# Shaping an antibody Fv against a MIP18 family-like protein

The starting design is an antibody Fv modelled on the surface of a MIP18 family-like domain-containing protein from Lactobacillaceae. Every structure here is computed, and every outcome is a computational prediction, not measured by experiment.

Target: MATDEQKEKILTALENVIDPELGIDIVNLGLVYDVDLDEDGLATVNMTLTTMGCPLTDYLSDQINTALKVLPEVDDVDIELVWYPQWTPEMMSRYARISLGIG

Starting design: VH: EVQLVESGGGLVQPGGSLKLSCAASGFRLRLRSINWVRQAPGKGLEWVARIDNVFDLYDTYYADSVKDRFTISRDDSKNTAYLQMNNLKTEDTAVYYCARKTPYRLGGWDYWGQGTLVTVSS VL: QTVVTQEPSLTVSPGGTVTLTCGSSTGAVTGRHRPNWVQQKPGQAPRGLIGSTSKRLSGTPARFSGSLLGGKAALTLSGVQPEDEAEYYCLLEYGGYAVFGGGTKLTVL

Predicted starting complex, target first:
Amino acid sequence: MATDEQKEKILTALENVIDPELGIDIVNLGLVYDVDLDEDGLATVNMTLTTMGCPLTDYLSDQINTALKVLPEVDDVDIELVWYPQWTPEMMSRYARISLGIG
Amino acid sequence: EVQLVESGGGLVQPGGSLKLSCAASGFRLRLRSINWVRQAPGKGLEWVARIDNVFDLYDTYYADSVKDRFTISRDDSKNTAYLQMNNLKTEDTAVYYCARKTPYRLGGWDYWGQGTLVTVSS
Amino acid sequence: QTVVTQEPSLTVSPGGTVTLTCGSSTGAVTGRHRPNWVQQKPGQAPRGLIGSTSKRLSGTPARFSGSLLGGKAALTLSGVQPEDEAEYYCLLEYGGYAVFGGGTKLTVL
Repeated sequence: MATDEQKEKILTALENVIDPELGIDIVNLGLVYDVDLDEDGLATVNMTLTTMGCPLTDYLSDQINTALKVLPEVDDVDIELVWYPQWTPEMMSRYARISLGIG
Repeated sequence: EVQLVESGGGLVQPGGSLKLSCAASGFRLRLRSINWVRQAPGKGLEWVARIDNVFDLYDTYYADSVKDRFTISRDDSKNTAYLQMNNLKTEDTAVYYCARKTPYRLGGWDYWGQGTLVTVSS
Repeated sequence: QTVVTQEPSLTVSPGGTVTLTCGSSTGAVTGRHRPNWVQQKPGQAPRGLIGSTSKRLSGTPARFSGSLLGGKAALTLSGVQPEDEAEYYCLLEYGGYAVFGGGTKLTVL
């Protein structure tokens, strides 16, 4: 079970993972629904994809792995794709909406 | 260990002012929205105000009952949120709690402070 | 004025199952309202239980589950324990604003 501090480190690291179609990180896009880290160093990223965005690819998976494996507590990464609740543009941060010209 | 500690409560006369603080420890405010919630003696919870983080441009929201009298703010470098309360009324008498949300967009109000008592009385 | 409505009180036997509900005066409660459930025991600060309809927050026992039911948010306690006797508040978000329900006093007999 990850501590709050560990979850925050994971989320901050995921700000380095940029959706290549949108040019915005996956955290500000509102794609990350939860993170965890177990005692074996397995980080789990519970996330979705946009209806308009990039599908999960080897590129995105590699970027998530690279970003999280910088953290000394993280040995391996599991990406759990979920489709509920369905992503909507309202899940983006104000920063992301302004960057994409949506307001 | 995650903690939120409210301070600055006290006794004040109607028309007076107080500034409450919500000091966070064990986590950084950077990714958090902060809410103030009050509870009048023997009553339920009443939402007062919210301030968002930098990525939501520090947007602020207020309950109609406190709008134009209360101002929520934050200083992320001090890991502290504030509630400036002006023109206080007897109906503002309550225990004031701060609460954080989880850092996710689909979040929940996961930790609350222990509260600080504000008494507005002549 | 937006009102969030909860049962004023409910009673359940130890080991029993009870469901608390949370309705909105604006219409059906959906996931966009981000329903949260908060527990408060006498003389204590509130404690978050459930966020975003169904997500158990840190330290929430598995006997608590959240859902949407018949146009309302619902908190279900299965296998109720004596320490679950408390007041339970729901809150609903409306864009940037939040509204608490009046609270449900749960008595465990």

Numbering is sequential along each chain. Binder residues are marked VH or VL, and unmarked residue numbers belong to the target.

VH makes most of the contacts. CDR-H1 lies along the helix bearing Asp4, Glu8, Leu11 and Glu15, while CDR-H2 reaches from Glu15 and Asn28 to Arg94 and Tyr95. CDR-H3 covers Leu11, the strand from Tyr33 to Val35, and Met91. VL adds salt bridges to Asp34 and Glu90. Each step compares a variant with the best design so far, initially this one.

## Step 1. VH Arg32 to Tyr and VH Leu57 to Asp

VH Arg32 forms a salt bridge with Glu8, and VH Leu57 rests against Arg94. With both replaced, the modelled interface deteriorates sharply, and the starting design stays.

The variant cannot be placed reliably, so its contacts are unknown. Aspartate might seem a natural partner for Arg94, but it offers less packing surface than leucine and may repel nearby VH Asp56 and VH Asp59. Either change could be responsible.

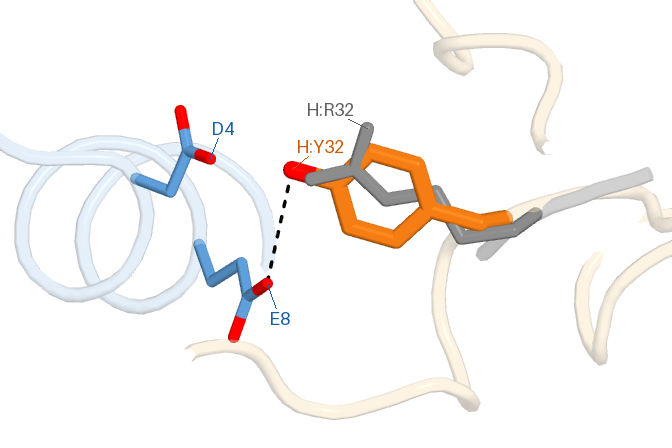
VH Arg32 to Tyr near Asp4 and Glu8, with the old side chain gray, the new one orange and target residues blue. In every panel, a dashed line is a polar contact in that particular model; a bond that most other predictions lack is treated as absent in the text.

## Step 2. VH Arg30 to Asn and VH Asp56 to Tyr

VH Arg30 pairs with Glu15, while VH Asp56 touches Arg94 and hydrogen-bonds to its backbone. The calculation strongly disfavors the variant, which is dropped.

No dependable binding arrangement emerges. A bulky ring may fit poorly where a short side chain meets the target backbone, although the lost arginine charge could also matter.

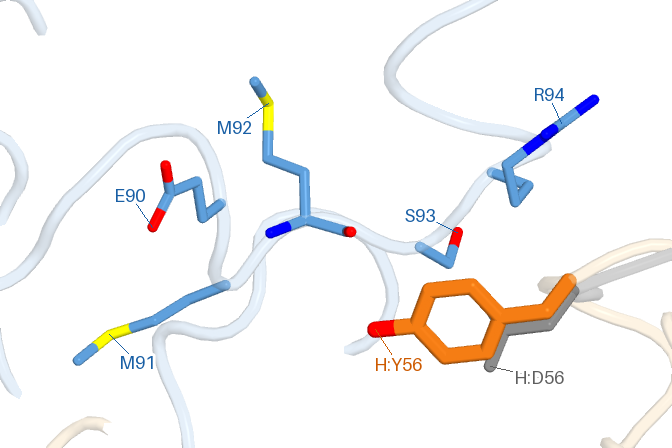
VH Asp56 to Tyr, overlaid on the earlier design's pose, beside the target stretch from Glu90 to Arg94.

## Step 3. VH Asp56 to Pro and VH Arg105 to Gln

Both original residues hydrogen-bond to target backbone, VH Asp56 at Arg94 and VH Arg105 at Met91 and Met92. The variant is predicted to bind far more weakly and is set aside.

Its placement is uncertain. Proline restricts the loop and lacks a polar side chain, and glutamine has less reach than arginine, so both attachments may suffer.

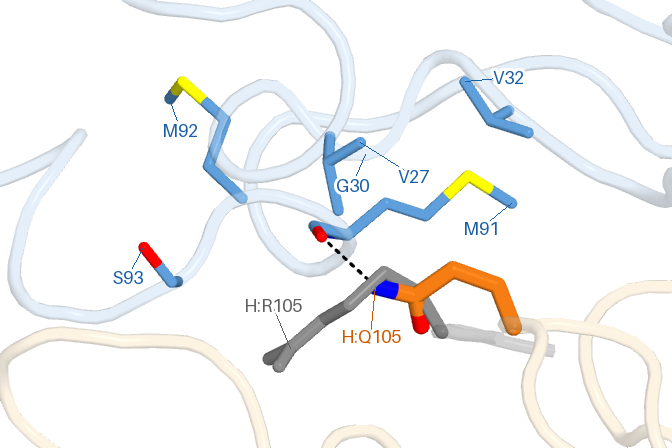
VH Arg105 to Gln, with target residues including Gly30, Met91 and Met92.

## Step 4. VH Phe27 to Tyr and VH Leu106 to Met

VH Phe27 only grazes Glu8, whereas VH Leu106 sits against Tyr33, Pro85 and Met91. The modelled interface deteriorates greatly, and neither change is kept.

There is no trustworthy model of this complex to explain why two conservative changes cost so much.

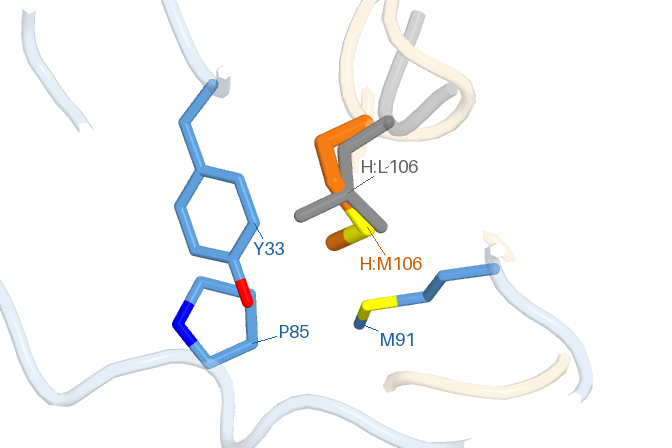
VH Leu106 to Met beside Tyr33, Pro85 and Met91.

## Step 5. VH Phe55 to Trp

VH Phe55 lies against Glu15 and Asn28, with backbone hydrogen bonds to Arg94 and Tyr95. Tryptophan is strongly favored by the calculation, and this variant becomes the best design so far.

The larger ring also reaches Leu11 and Val27 and donates a hydrogen bond to Glu15, which phenylalanine cannot do. Of the backbone bonds, the one to Tyr95 remains. Elsewhere, VH Arg32 gains a salt bridge to Asp4, and VH Arg30 loses its bridge to Glu15. The gain belongs to this single change and probably comes from combining aromatic packing with a donor.

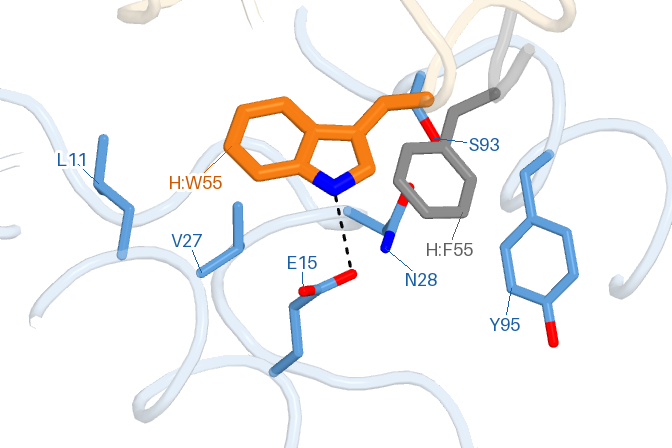
VH Phe55 to Trp among Leu11, Glu15, Val27, Asn28 and Tyr95.

## Step 6. VH Trp55 to Tyr and VL Lys55 to Tyr

VH Trp55 hydrogen-bonds to Glu15 and contacts Leu11, Val27 and Asn28. VL Lys55 forms a salt bridge with Asp34. The modelled interface improves, and both tyrosines are carried forward.

VH Tyr55 gives up Leu11 but keeps the other contacts, so a smaller ring with a donor appears sufficient. VH Leu31 now meets Leu11, and VH Arg30 regains its bridge. VL Tyr55 only brushes Asp34. The benefit cannot be assigned to either change alone.

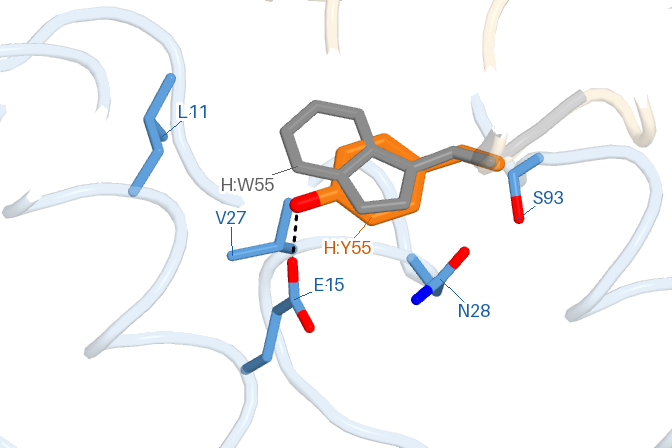
VH Trp55 to Tyr, shown with Leu11, Glu15, Val27 and Asn28.

## Step 7. VH Leu31 to Thr and VH Arg105 to Asn

VH Leu31 contacts Glu8 and Leu11. VH Arg105 bonds to the backbone of Met91 and Met92, though it lies near the like charge of Arg97. Predicted binding is much weaker, so the step 6 design stands.

VH Thr31 hardly reaches Glu8, and VH Asn105 bonds to the Gly30 backbone instead, while still touching Met91. VH Tyr104 also loses a hydrogen bond to Asp34. Shortening side chains in two loops may loosen the overall fit.

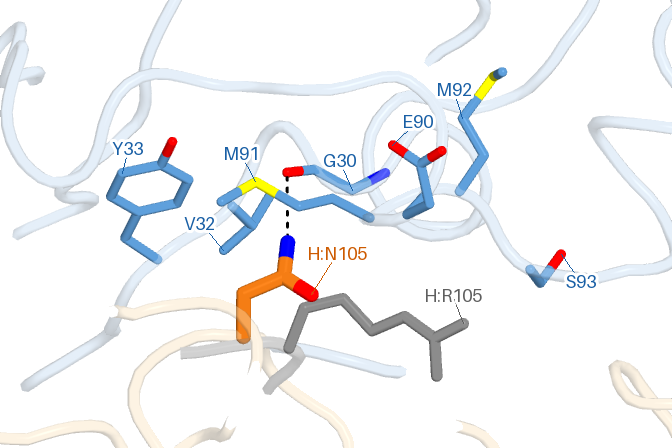
VH Arg105 to Asn near Gly30, Tyr33, Met91 and Met92.

## Step 8. VH Arg28 to Thr and VH Arg32 to Tyr

VH Arg28 touches Glu8 and bonds to it through its own backbone. VH Arg32 by now makes only glancing contact with Asp4 and Glu8. The variant is predicted to bind more tightly and becomes the best design so far.

Both new side chains hydrogen-bond to Glu8, and the tyrosine packs against it. VH Arg105 gains backbone bonds to Val32 and Tyr33, although some contacts, including the VH Arg30 bridge, disappear. Well-placed neutral donors seem to suit Glu8 better than loosely engaged arginines. VH Tyr32 also appears in step 1, which suggests that the loss there arises from VH Asp57 or the different surroundings.

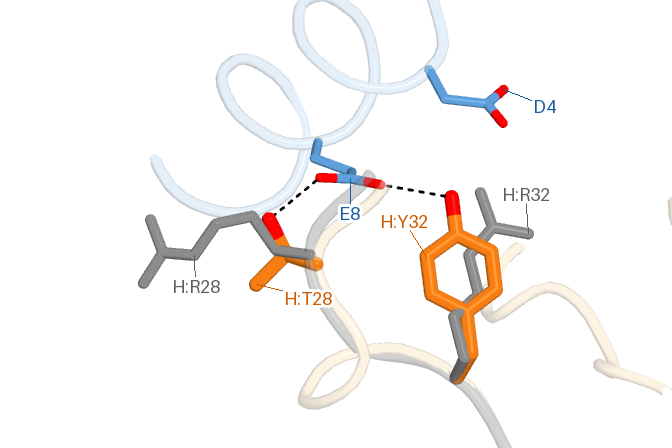
VH Arg28 to Thr and VH Arg32 to Tyr beside Asp4 and Glu8.

## Step 9. VH Phe27 to Gly and VH Asp56 to Asn

VH Phe27 lightly touches Asp4 and Glu8, and VH Asp56 bonds to the Arg94 backbone. This pair is disfavored by the calculation and is not retained.

VH Asn56 preserves that bond, but VH Arg105 loses its backbone bond to Val32. Glycine may deprive CDR-H1 of internal support, or the negative charge near Arg94 may be missed.

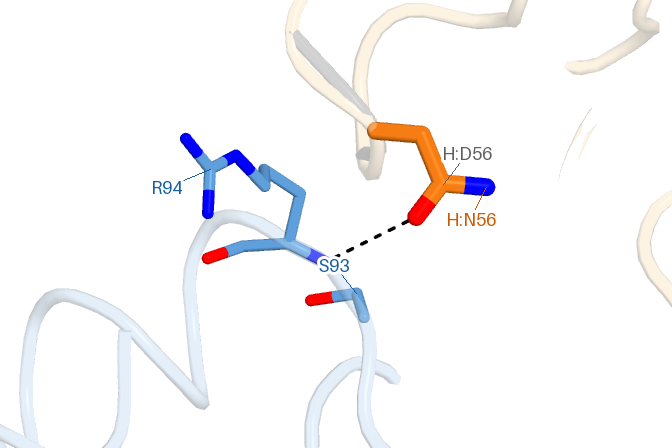
VH Asp56 to Asn next to Ser93 and Arg94.

## Step 10. VH Tyr55 to Trp and VH Arg100 to His

VH Tyr55 bonds to Glu15 and rests on Val27, while VH Arg100 forms a salt bridge with Asp4. The modelled interface deteriorates markedly, leaving the step 8 design in place.

VH Trp55 keeps the Glu15 bond, but VH His100 scarcely reaches Asp4, which now lies close to negatively charged VH Asp110. Since tryptophan is accommodated in step 5, the lost salt bridge is the likelier cause, though it is not tested alone.

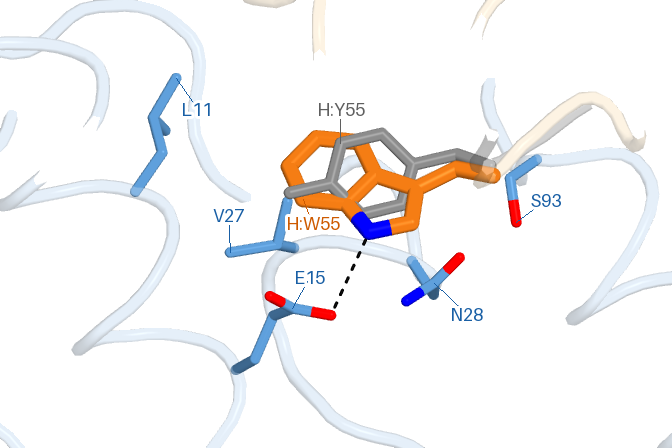
VH Tyr55 to Trp among Leu11, Glu15, Val27 and Asn28.

## Step 11. VL Arg32 to Ile

VL Arg32 forms a salt bridge with Glu90. Predicted binding is essentially unchanged, and the arginine stays.

Isoleucine packs against Glu90 without pairing charges. The bridge may contribute little, as is common for solvent-exposed ones, or the packing may compensate.

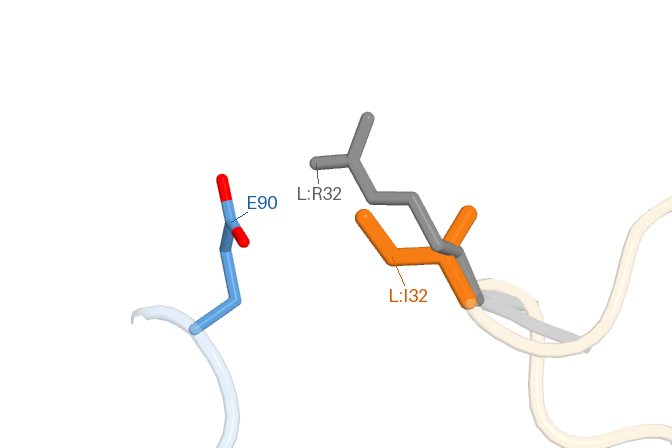
VL Arg32 to Ile beside Glu90.

## Step 12. VH Thr28 to Val

VH Thr28 hydrogen-bonds to Glu8 through both backbone and side chain. With valine, the design is predicted to bind more weakly, so threonine is kept.

Valine has nearly the same shape and retains the backbone bond, but puts a methyl group in place of the hydroxyl. The missing hydrogen bond probably explains the loss, which the returning VH Arg30 bridge does not offset.

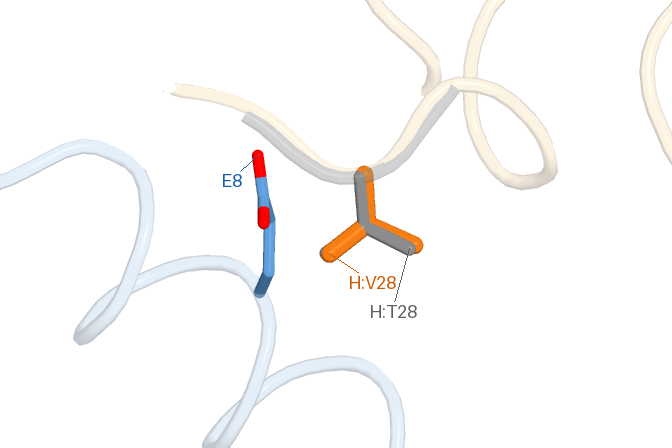
VH Thr28 to Val beside Glu8.

## Step 13. VH Thr28 to Ala and VH Leu31 to Phe

Both original residues engage Glu8, VH Thr28 by hydrogen bonding and VH Leu31 by packing. The calculation finds little difference, and the best design so far is retained.

Alanine loses the side-chain bond, while VH Phe31 spans Glu8 and Leu11, and VH Tyr55 also reaches Leu11. Given step 12, added hydrophobic contact plausibly pays for the missing hydroxyl.

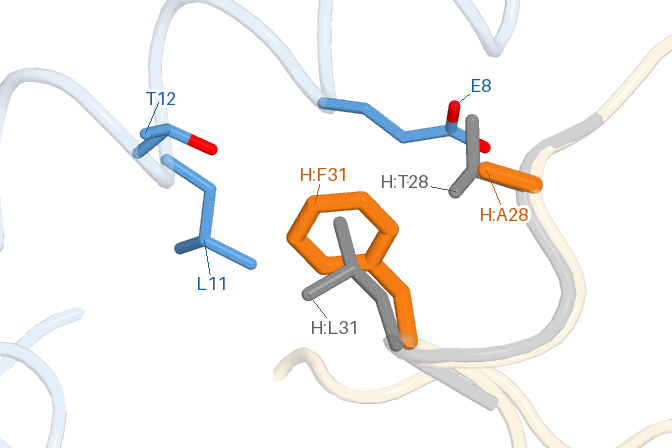
VH Thr28 to Ala and VH Leu31 to Phe, with Glu8, Leu11 and Thr12.

## Step 14. VH Arg105 to Pro and VH Leu106 to Phe

VH Arg105 makes backbone-to-backbone bonds with Val32 and Tyr33, and VH Leu106 does so with Tyr33, against which both also pack. The modelled interface deteriorates, and the pair is discarded.

VH Pro105 still packs, and VH Phe106 meets Tyr33, Pro85 and Met91, but the backbone bonds vanish. VL Tyr55 also loses its hold on Asp34. Proline, which has no backbone NH, probably disrupts the pairing with the target strand.

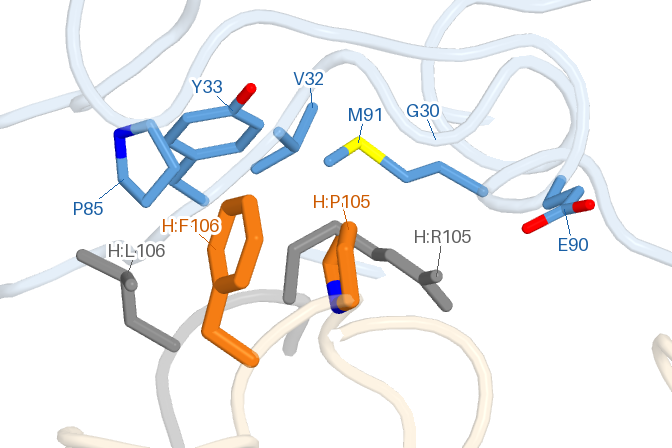
VH Arg105 to Pro and VH Leu106 to Phe near Val32, Tyr33, Pro85 and Met91.

## Step 15. VH Tyr104 to Leu and VH Leu106 to Phe

VH Tyr104 lies against Lys7, Leu11 and Val35, and VH Leu106 against Tyr33. The modelled interface holds about level, and neither change is adopted.

VH Leu104 contacts Leu11 and the stretch from Val32 to Asp34. VH Phe106 keeps the backbone bond to Tyr33, which supports proline as the problem in step 14. These two positions appear to accept other hydrophobic shapes, at least in this combination.

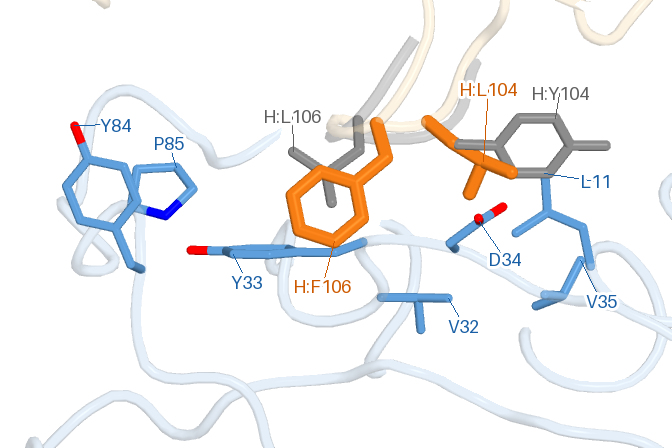
VH Tyr104 to Leu and VH Leu106 to Phe, with Leu11, Val32, Tyr33, Asp34 and Val35.

## Step 16. VH Tyr55 to Val and VH Leu57 to Asp

VH Tyr55 engages Glu15 and Val27 through its side chain, and VH Leu57 rests on Arg94 and Tyr95. The variant is strongly disfavored by the calculation and is dropped.

Its position on the target is unresolved. Valine offers neither ring nor donor, and aspartate removes hydrophobic surface as in step 1, so CDR-H2 may lose two supports together.

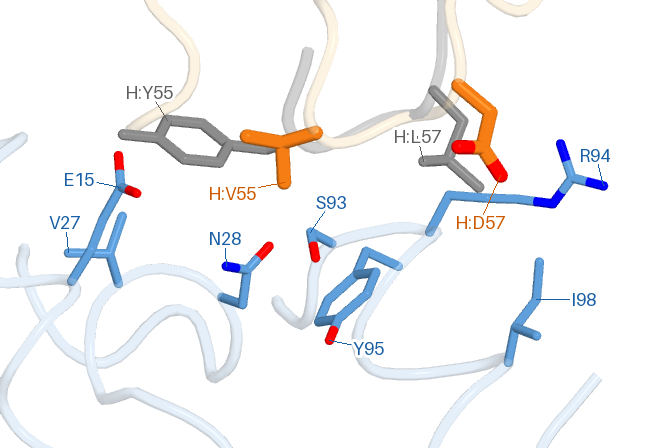
VH Tyr55 to Val and VH Leu57 to Asp, overlaid on the earlier design's pose, near Glu15, Val27, Arg94 and Tyr95.

## What this target wants from a binder

The best design overall is that of step 8, with VH Thr28, VH Tyr32, VH Tyr55 and VL Tyr55. Its interface is modelled with confidence, and it is predicted to bind far more tightly than the start.

Final design: VH: EVQLVESGGGLVQPGGSLKLSCAASGFTLRLYSINWVRQAPGKGLEWVARIDNVYDLYDTYYADSVKDRFTISRDDSKNTAYLQMNNLKTEDTAVYYCARKTPYRLGGWDYWGQGTLVTVSS VL: QTVVTQEPSLTVSPGGTVTLTCGSSTGAVTGRHRPNWVQQKPGQAPRGLIGSTSYRLSGTPARFSGSLLGGKAALTLSGVQPEDEAEYYCLLEYGGYAVFGGGTKLTVL

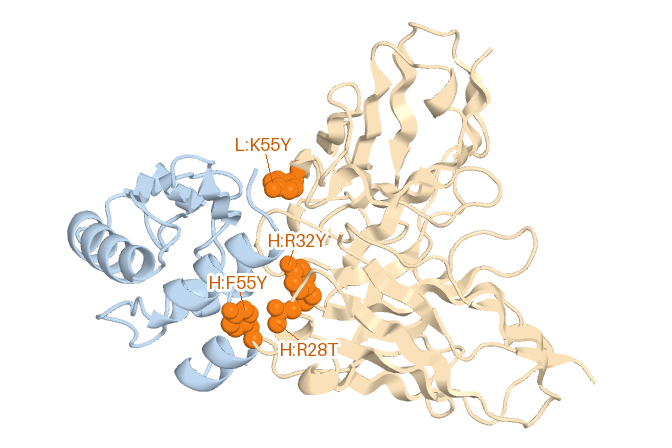
The final complex, with the target pale blue, the binder pale orange and side chains that differ from the start as orange spheres.

The predictions favor hydrogen-bond donors that fit closely against the target's acidic helix. The clearest case is an aromatic donor at VH 55, tyrosine or tryptophan, for Glu15. Glu8 is well served by threonine at VH 28 together with tyrosine at VH 32, and Asp4 by arginine at VH 100. The salt bridges from VH Arg30 and VL Arg32 appear less important.

The favored designs also place hydrophobic side chains at VH 31, 57, 104 and 106, keep VH Asp56 against the Arg94 backbone, and in the best case pair the CDR-H3 backbone with Val32 and Tyr33.

The calculation argues against removing the VH 28 hydroxyl without compensation. On the less certain evidence of paired changes, it also disfavors valine at VH 55, aspartate at VH 57, histidine at VH 100, proline or shorter polar residues at VH 105, and replacing VH Phe27 or VH Asp56.